Interviewer: How does a binder cover a patch of oily helical side chains while also satisfying the acidic groups and exposed loop backbone beside it? That is the problem at this site on an acylphosphatase from Bacteroidota, and the binder is a nanobody.

The target sequence is: MKHLNIIITGKVQGVGFRETTKIIANQMMVTGFVRNEKDGSVYIEAEGENVFLEEFVNWCHEGPDRSRVENVAVSDGEVKNYRNFEILRK

The starting nanobody is: QWQLVESGGGLVQAGGSLRLSCTASGFTVRDYANGWYRQTAGNEREWVAFILKRGSPHYADSVKGRFTISRDNAKNTVYLQMNSLKPEDTAVYYCAAFLLTRNPEFHWGQGTPVTVSS

The two are predicted to dock like this:
Amino acid sequence: MKHLNIIITGKVQGVGFRETTKIIANQMMVTGFVRNEKDGSVYIEAEGENVFLEEFVNWCHEGPDRSRVENVAVSDGEVKNYRNFEILRK
Amino acid sequence: QWQLVESGGGLVQAGGSLRLSCTASGFTVRDYANGWYRQTAGNEREWVAFILKRGSPHYADSVKGRFTISRDNAKNTVYLQMNSLKPEDTAVYYCAAFLLTRNPEFHWGQGTPVTVSS
Repeated sequence: MKHLNIIITGKVQGVGFRETTKIIANQMMVTGFVRNEKDGSVYIEAEGENVFLEEFVNWCHEGPDRSRVENVAVSDGEVKNYRNFEILRK
Repeated sequence: QWQLVESGGGLVQAGGSLRLSCTASGFTVRDYANGWYRQTAGNEREWVAFILKRGSPHYADSVKGRFTISRDNAKNTVYLQMNSLKPEDTAVYYCAAFLLTRNPEFHWGQGTPVTVSS
């Protein structure tokens, strides 16, 4: 069980990124949340098994159709034991 | 048209074994990550076993050492060998295939019931 903080920059808002991320997280047993940031980035906190988190981060580098991911910055954090994966609106 | 079809479920005594099979049509299992999930009435599906596209197997803690996931690419089939079965393994078992591209794909079977009696 690990906790990752993920910042995704590029053309990543208004392209279905948050919705697709939630679908993938649920299939990969990843919990946490995704939200849009005021600076145009997408911010994710993700918790899960290392192997699924690696696959999840690999997908973040691609992003959904109509997105263009320029950078994915990943850092470790403390496990918060999120119970599901949510889209946050703020 | 693509499908996943599970087979091999049934009634078995505690301590027994079953092998579940999941045969794909319309796509090649080798190109996907493949998994087994299970569900009891009134509960969410829970992950049981997963084999990554690169062939690495992974298991939920509740089944480690008892269950083995494998793949026969020539038969386009994914297996779950279930040994040392317990009553708490009673569930409907679903196979799945996932592809994480820019257009993710998620394919699910219809399920095969497994009952483990004491």

Designer: Every structure and binding effect here is a prediction, and nothing is measured. Numbering runs sequentially along each chain, with no antibody scheme. At the start, the binder's framework and CDR2 loop lie against target Met29, Val51, Phe52 and Glu55, while CDR3 reaches from target Ile24 and Trp59 to the loop around Asp65. Each design changes the best binder so far, the parent sequence, and is compared with it.

Interviewer: What does Phe50→Lys/Phe106→Ser do?

Designer: It is predicted to be tolerated, without an advantage, so the parent sequence stays. Phe50 rests against target Phe52; lysine keeps that contact, adds Met28 and Met29, and hydrogen-bonds to the Gln27 backbone. Ser106 trades packing against target Ile24 and Gln27 for a hydrogen bond to Gln27. The binder also shifts, gaining a salt bridge from its Arg54 to target Glu55, so gains may offset losses.

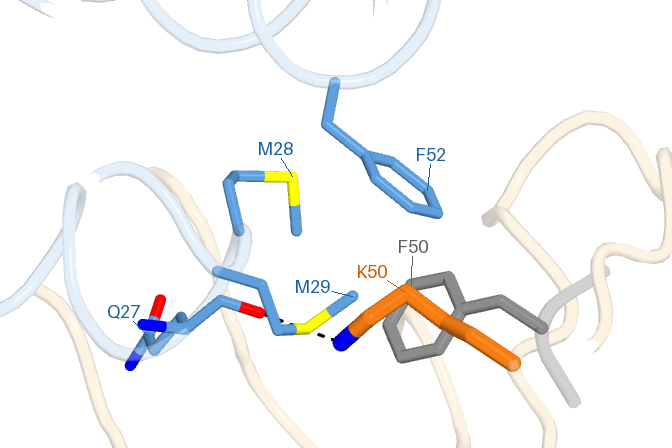
Phe50→Lys beside target Gln27, Met28, Met29 and Phe52, with the old side chain gray, the new one orange and target residues blue. Throughout, dashed lines are the polar contacts of just the one model drawn; only those that persist from model to model count as bonds in the text.

Interviewer: And Phe98→Gln/Thr101→Arg/Arg102→Asn?

Designer: The calculation strongly disfavors it. In the parent sequence, Phe98 grazes target Gln27 and the Thr101 backbone hydrogen-bonds to target Trp59. Arg102 forms a salt bridge with target Asp65 and hydrogen-bonds to the backbone of Pro64 and Ser67. The variant has no reliable placement, so its contacts are unknown.

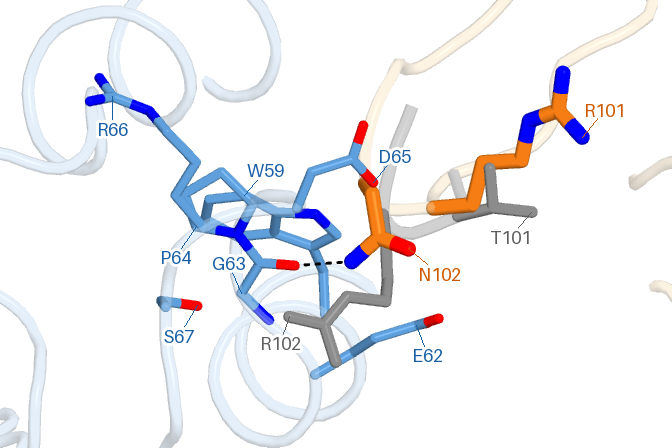
Arg102→Asn and Thr101→Arg near target Trp59, Pro64 and Asp65.

Interviewer: What about Arg102→Gln alone?

Designer: Predicted binding is essentially unchanged, and the parent sequence stays. Arginine's salt bridge and its bonds to target Pro64 and Ser67 disappear, as does the bond from binder Asn103 to target Asp65. Glutamine instead lies along target Glu62, Pro64 and Asp65, bonding backbone to backbone with Asp65. The salt bridge therefore seems dispensable.

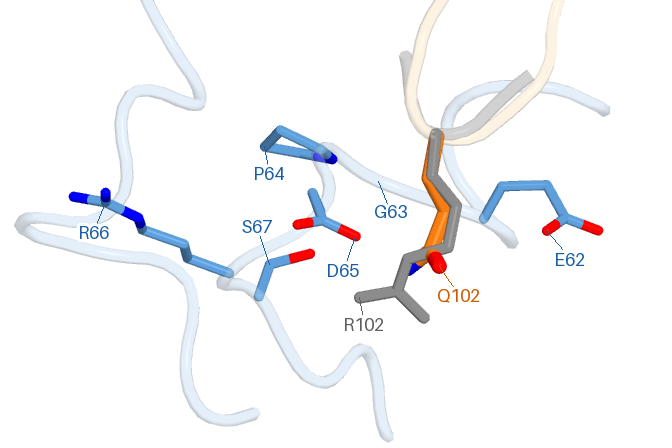
Arg102→Gln beside target Glu62, Pro64, Asp65 and Ser67.

Interviewer: How does Arg102→Ser/Phe106→Met fare?

Designer: It is predicted to diminish binding sharply. No dependable bound arrangement emerges. Serine may be too short to span the target loop as arginine does, and methionine lacks the ring that covers target Ile24 and Gln27, but their effects cannot be separated.

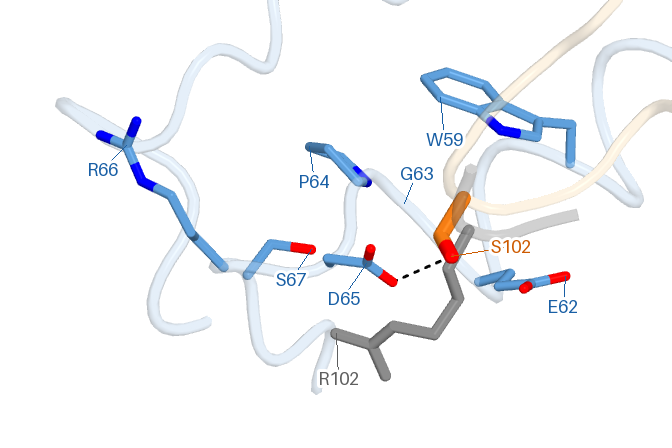
Arg102→Ser near target Glu62, Pro64 and Asp65.

Interviewer: What happens with Thr101→Ile/Arg102→Thr/Phe106→Thr?

Designer: This design is predicted to be very damaging, and its position on the target is uncertain. The new residues all branch close to the backbone, which might alter the CDR3 shape that reaches target Ile24, Trp59 and Asp65.

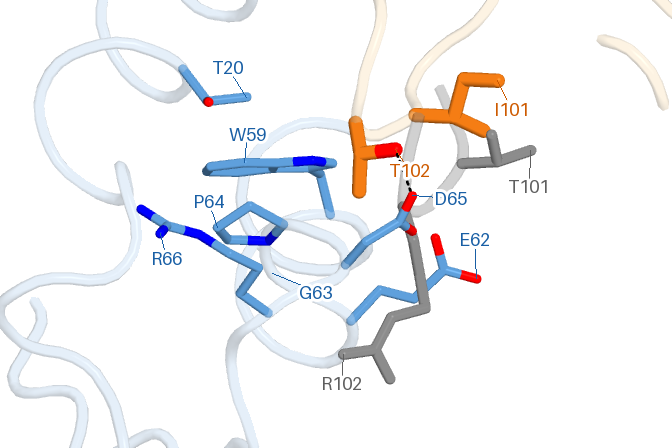
Arg102→Thr and Thr101→Ile near target Thr20, Trp59 and Asp65.

Interviewer: And Phe50→Val/Arg102→Leu/Phe106→Val?

Designer: It is heavily disfavored by the calculation, with no trustworthy complex to inspect. The valines offer less surface than the rings that meet target Phe52 and Ile24, and leucine's side chain cannot hydrogen-bond to the target loop. Any of these could contribute.

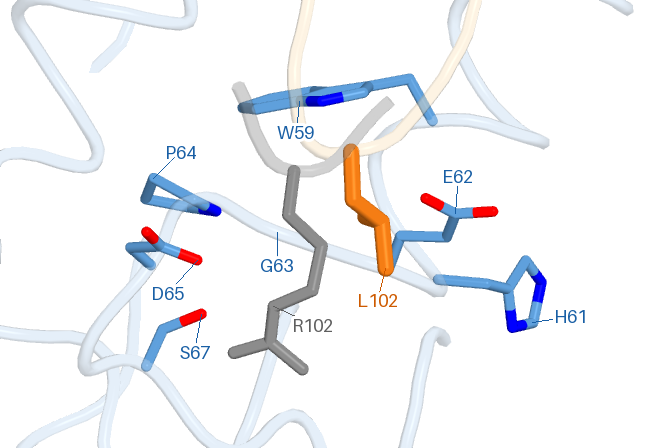
Arg102→Leu overlaid on the parent's pose, near target Glu62, Pro64 and Asp65.

Interviewer: What of Leu100→Glu/Thr101→Val/Asn103→Arg?

Designer: Together they are predicted to destabilize the complex greatly. In the parent sequence, Leu100 nestles among target Ile24, Met28 and Trp59, and Asn103 hydrogen-bonds to target Asp65. The new contacts are unresolved, but burying a carboxylate among oily side chains is a plausible cost, since it must give up its water.

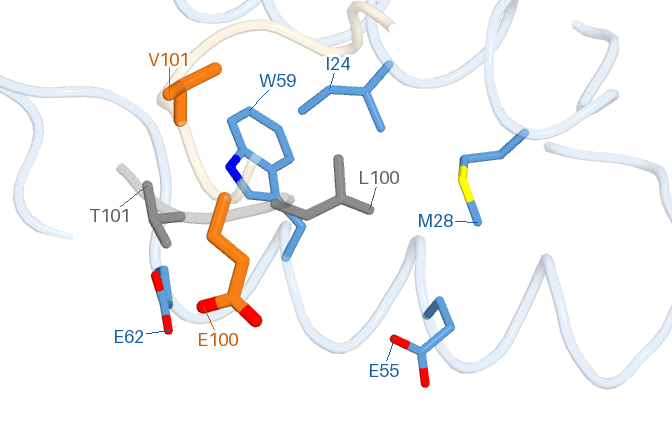
Leu100→Glu and Thr101→Val overlaid on the parent's pose, near target Ile24, Met28 and Trp59.

Interviewer: How about Phe98→Ile/Arg102→Asp?

Designer: Binding is predicted to diminish steeply, and the binder has no convincing orientation. Aspartate would put a negative charge where arginine pairs with target Asp65, so repulsion is possible. Losing the ring near target Gln27 may also matter.

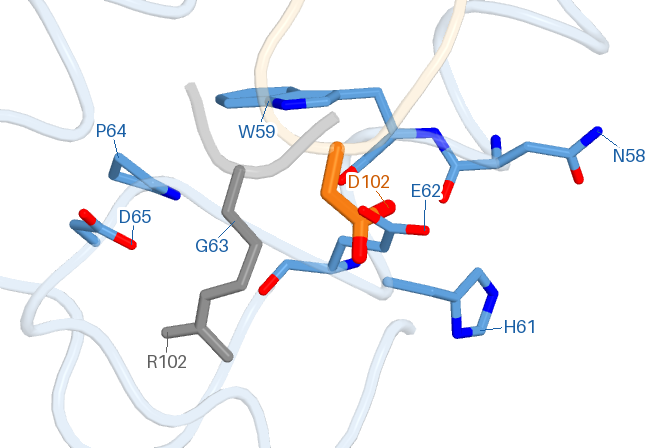
Arg102→Asp overlaid on the parent's pose, near target Glu62, Pro64 and Asp65.

Interviewer: And Leu100→Val/Arg102→Ser/Phe106→His?

Designer: The calculation disfavors this by a wide margin and leaves the bound geometry unsettled. Valine and serine shorten the side chains that reach target Met28 and Asp65, while histidine puts a more polar ring by Ile24. Several CDR3 contacts may weaken at once.

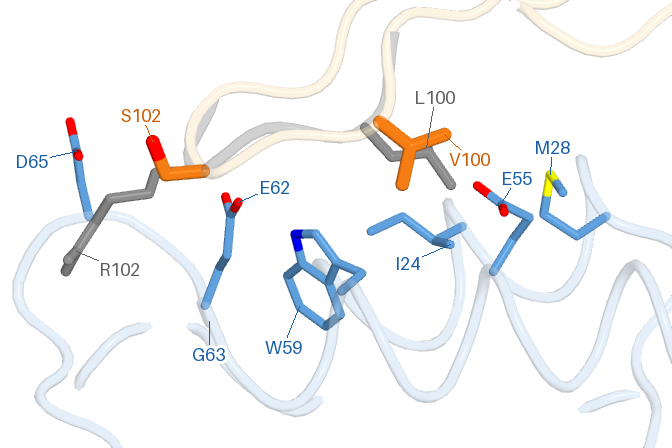
Arg102→Ser and Leu100→Val overlaid on the parent's pose, near target Ile24, Met28, Trp59 and Asp65.

Interviewer: What does Phe50→Tyr do?

Designer: It is predicted to boost binding greatly, and this design becomes the parent sequence. Phenylalanine meets only target Phe52, whereas tyrosine lies across Val51, Phe52 and Glu55 and hydrogen-bonds to Glu55. A ring with a polar tip appears to suit this boundary between oily and acidic surface, though the gain could come from the wider packing as well as the bond.

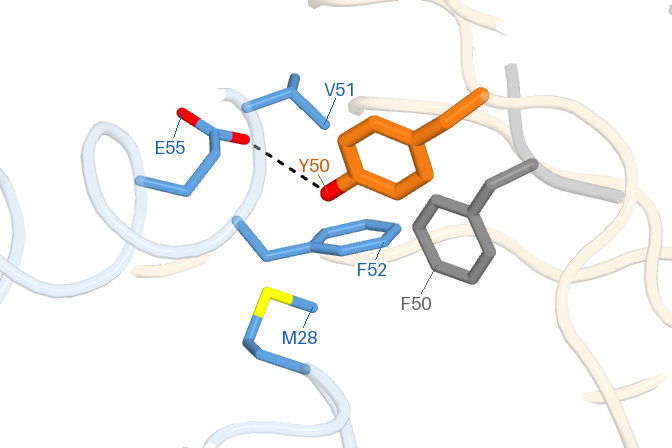
Phe50→Tyr beside target Met28, Val51, Phe52 and Glu55.

Interviewer: From there, what about Tyr50→Trp/Leu100→Asn/Arg102→Asn?

Designer: That combination is predicted to be severely damaging. Trp50 touches target Met28 and Phe52 but gives up Val51 and Glu55. Asn100 hydrogen-bonds to target Glu55 and the Trp59 backbone, yet loses leucine's packing against Ile24 and Met28. Asn102 touches target Pro64 and Asp65 without arginine's bonds. The new polar contacts apparently cannot repay those losses.

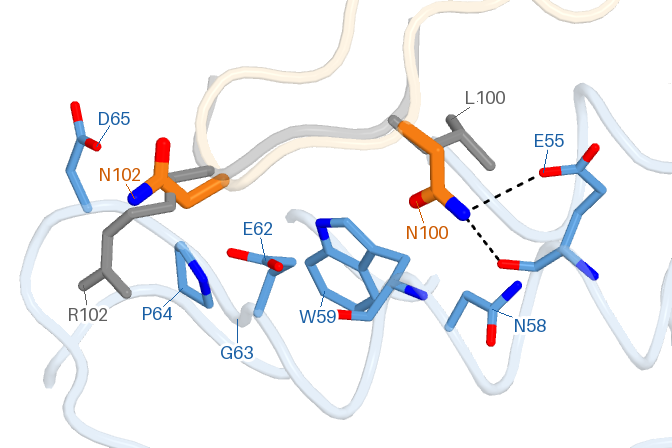
Arg102→Asn and Leu100→Asn near target Glu55, Trp59, Pro64 and Asp65.

Interviewer: And Tyr50→His by itself?

Designer: It is predicted to destabilize the complex substantially. Histidine still hydrogen-bonds to target Glu55 and touches Phe52, but no longer reaches Val51, and binder Phe98 loses its packing against target Gln27. A bond to Glu55 thus seems insufficient without the larger ring's coverage.

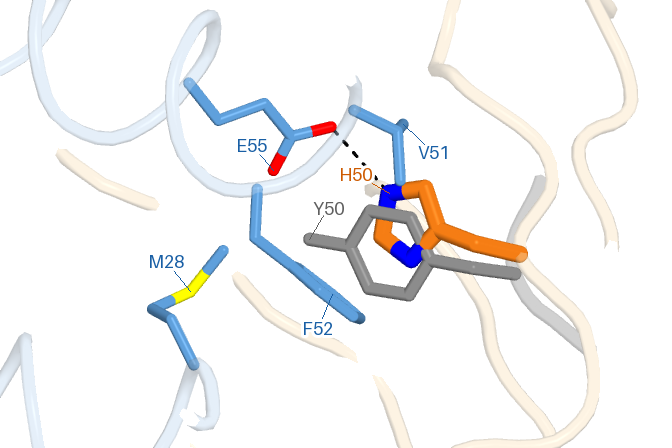
Tyr50→His beside target Val51, Phe52 and Glu55.

Interviewer: How does Leu52→Gln/Asn103→Arg compare?

Designer: The pair is predicted to be advantageous, and both changes enter the parent sequence. Gln52 keeps leucine's contact with target Val51 but drops Glu55. Arg103 replaces a hydrogen bond to target Asp65 with packing and a salt bridge, and binder Arg54 gains a salt bridge to target Glu54. Better charge pairing is a reasonable explanation, though neither change can take the credit alone.

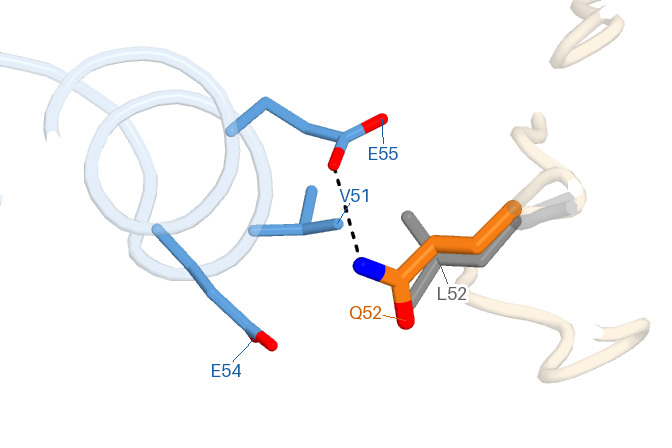
Leu52→Gln beside target Val51, Glu54 and Glu55.

Interviewer: What about Ala33→Lys/Phe106→Tyr?

Designer: It is strongly disfavored by the calculation, which gives no reliable binding mode. Ala33, in CDR1, only brushes target Glu55, and Phe106 covers target Ile23, Ile24 and Gln27. Lysine may lack room despite the nearby acid, or the added hydroxyl may fit poorly.

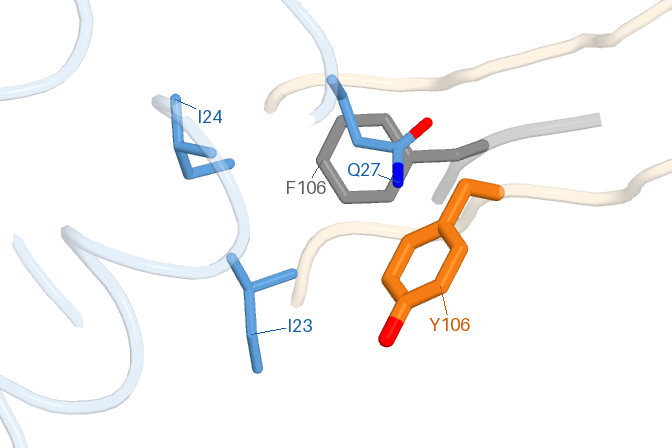
Phe106→Tyr beside target Ile23, Ile24 and Gln27.

Interviewer: And Tyr50→Arg/Phe98→Leu?

Designer: These changes are predicted to diminish binding greatly. Arg50 forms a salt bridge with target Glu55 and keeps Phe52, but both it and binder Trp47 lose target Val51. Leu98 retains target Gln27 while losing Met28, and the bridge from binder Arg54 to target Glu54 goes. The new charge pair seems a poor exchange for all that.

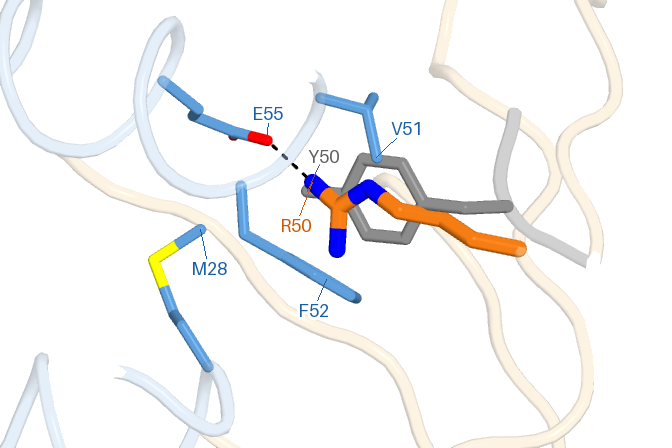
Tyr50→Arg beside target Val51, Phe52 and Glu55.

Interviewer: What comes of Asn34→Phe/Tyr50→Phe/Arg102→Lys?

Designer: The calculation favors this design, so it becomes the parent sequence. Phe50 loses the hydrogen bond to target Glu55 but, unlike at the start, packs across Val51, Phe52 and Glu55. Lys102 lacks arginine's salt bridge while still bonding to the backbone of target Glu62, Pro64, Asp65 and Ser67. Binder residue 34 has no persistent target contact before or after. Elsewhere, target Glu54 gains a hydrogen bond from binder Gln52 and loses its bridge to binder Arg54, while binder Leu100 picks up target Trp59. These contacts do not reveal which change supplies the gain.

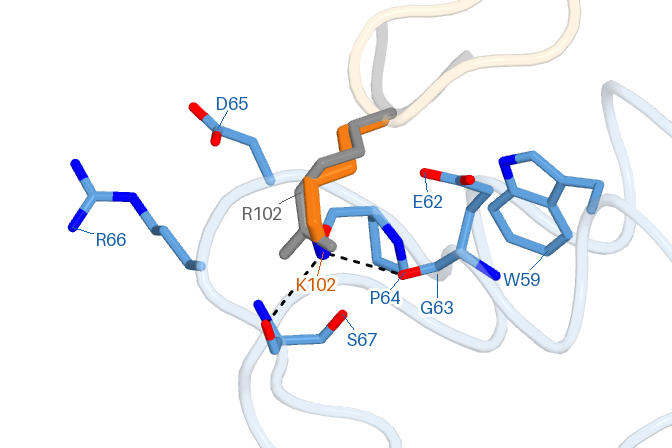
Arg102→Lys beside target Glu62, Pro64, Asp65 and Ser67.

Interviewer: How about Gln52→Tyr/His58→Glu/Lys102→Phe?

Designer: The complex is predicted to be greatly destabilized. Tyr52 keeps target Val51 and the bond to Glu54 but loses the bond to Glu55. Glu58 touches target Val51 as histidine does, while bringing negative charge toward an acidic surface. Phe102 retains packing and bonds made through its own backbone, but loses lysine's bonds to target Pro64 and Ser67. Poorer polar matching may be responsible.

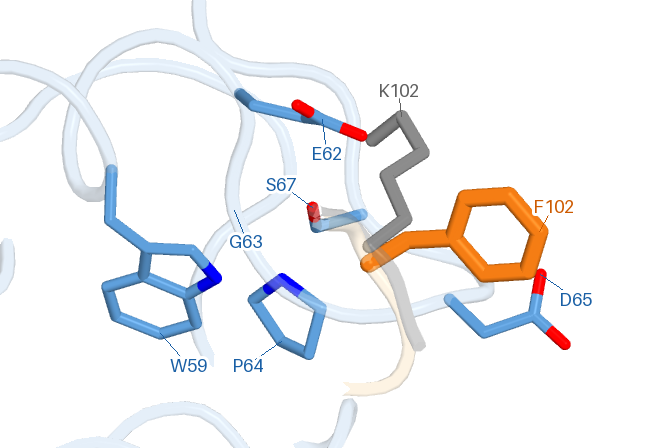
Lys102→Phe beside target Glu62, Pro64, Asp65 and Ser67.

Interviewer: And Phe98→Leu/Lys102→Val?

Designer: This is predicted to be highly damaging, with no credible placement for the binder. Leucine may cover target Gln27 and Met28 less well than phenylalanine, and valine has neither lysine's reach nor its amino group for the target loop.

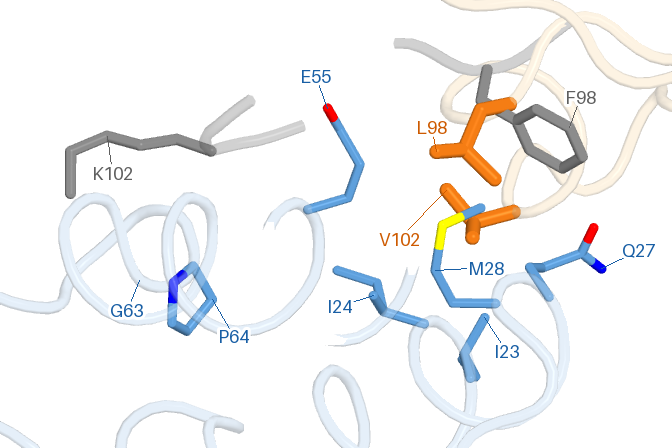
Lys102→Val and Phe98→Leu overlaid on the parent's pose, near target Gln27, Met28 and Pro64.

Interviewer: Which design is best overall?

Designer: The one carrying Asn34→Phe/Leu52→Gln/Arg102→Lys/Asn103→Arg, with position 50 back at phenylalanine. It is strongly favored over the start by the calculation, and its interface is predicted with confidence.

Its sequence is: QWQLVESGGGLVQAGGSLRLSCTASGFTVRDYAFGWYRQTAGNEREWVAFIQKRGSPHYADSVKGRFTISRDNAKNTVYLQMNSLKPEDTAVYYCAAFLLTKRPEFHWGQGTPVTVSS

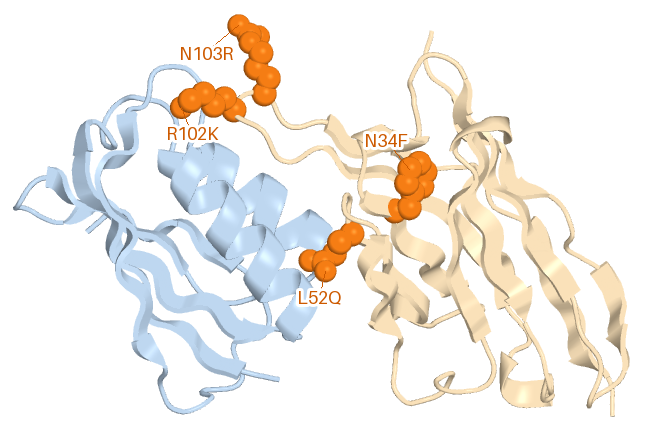
The whole final complex, with the target pale blue, the binder pale orange and side chains that differ from the start as orange spheres.

Interviewer: What does this target want from a binder?

Designer: The predictions favor broad hydrophobic cover over its helices. At binder position 50, that means tyrosine or phenylalanine seated across target Val51, Phe52 and Glu55, with tyrosine well ahead in the only isolated comparison of the two. Framework Tyr37 and Trp47 cover target Met29. In CDR3, Phe98, Leu100, Pro104 and Phe106 cover the target face from Thr20 to Met28, and the Thr101 backbone bonds to target Trp59.

At the edges, they favor long polar or positive side chains: Gln52 by target Glu54 and Glu55, Arg103 by target Asp65, and lysine or arginine at 102 donating hydrogen bonds to the target loop's backbone. Glutamine is also tolerated at 102.

They argue against histidine in place of Tyr50, and against combinations that make position 100 polar, remove the ring at 98, or put short, oily or acidic residues at 102. Most of that evidence comes from grouped changes, so the individual preferences remain inferences. Overall, the predictions favor polar contacts that are added while the hydrophobic packing is preserved.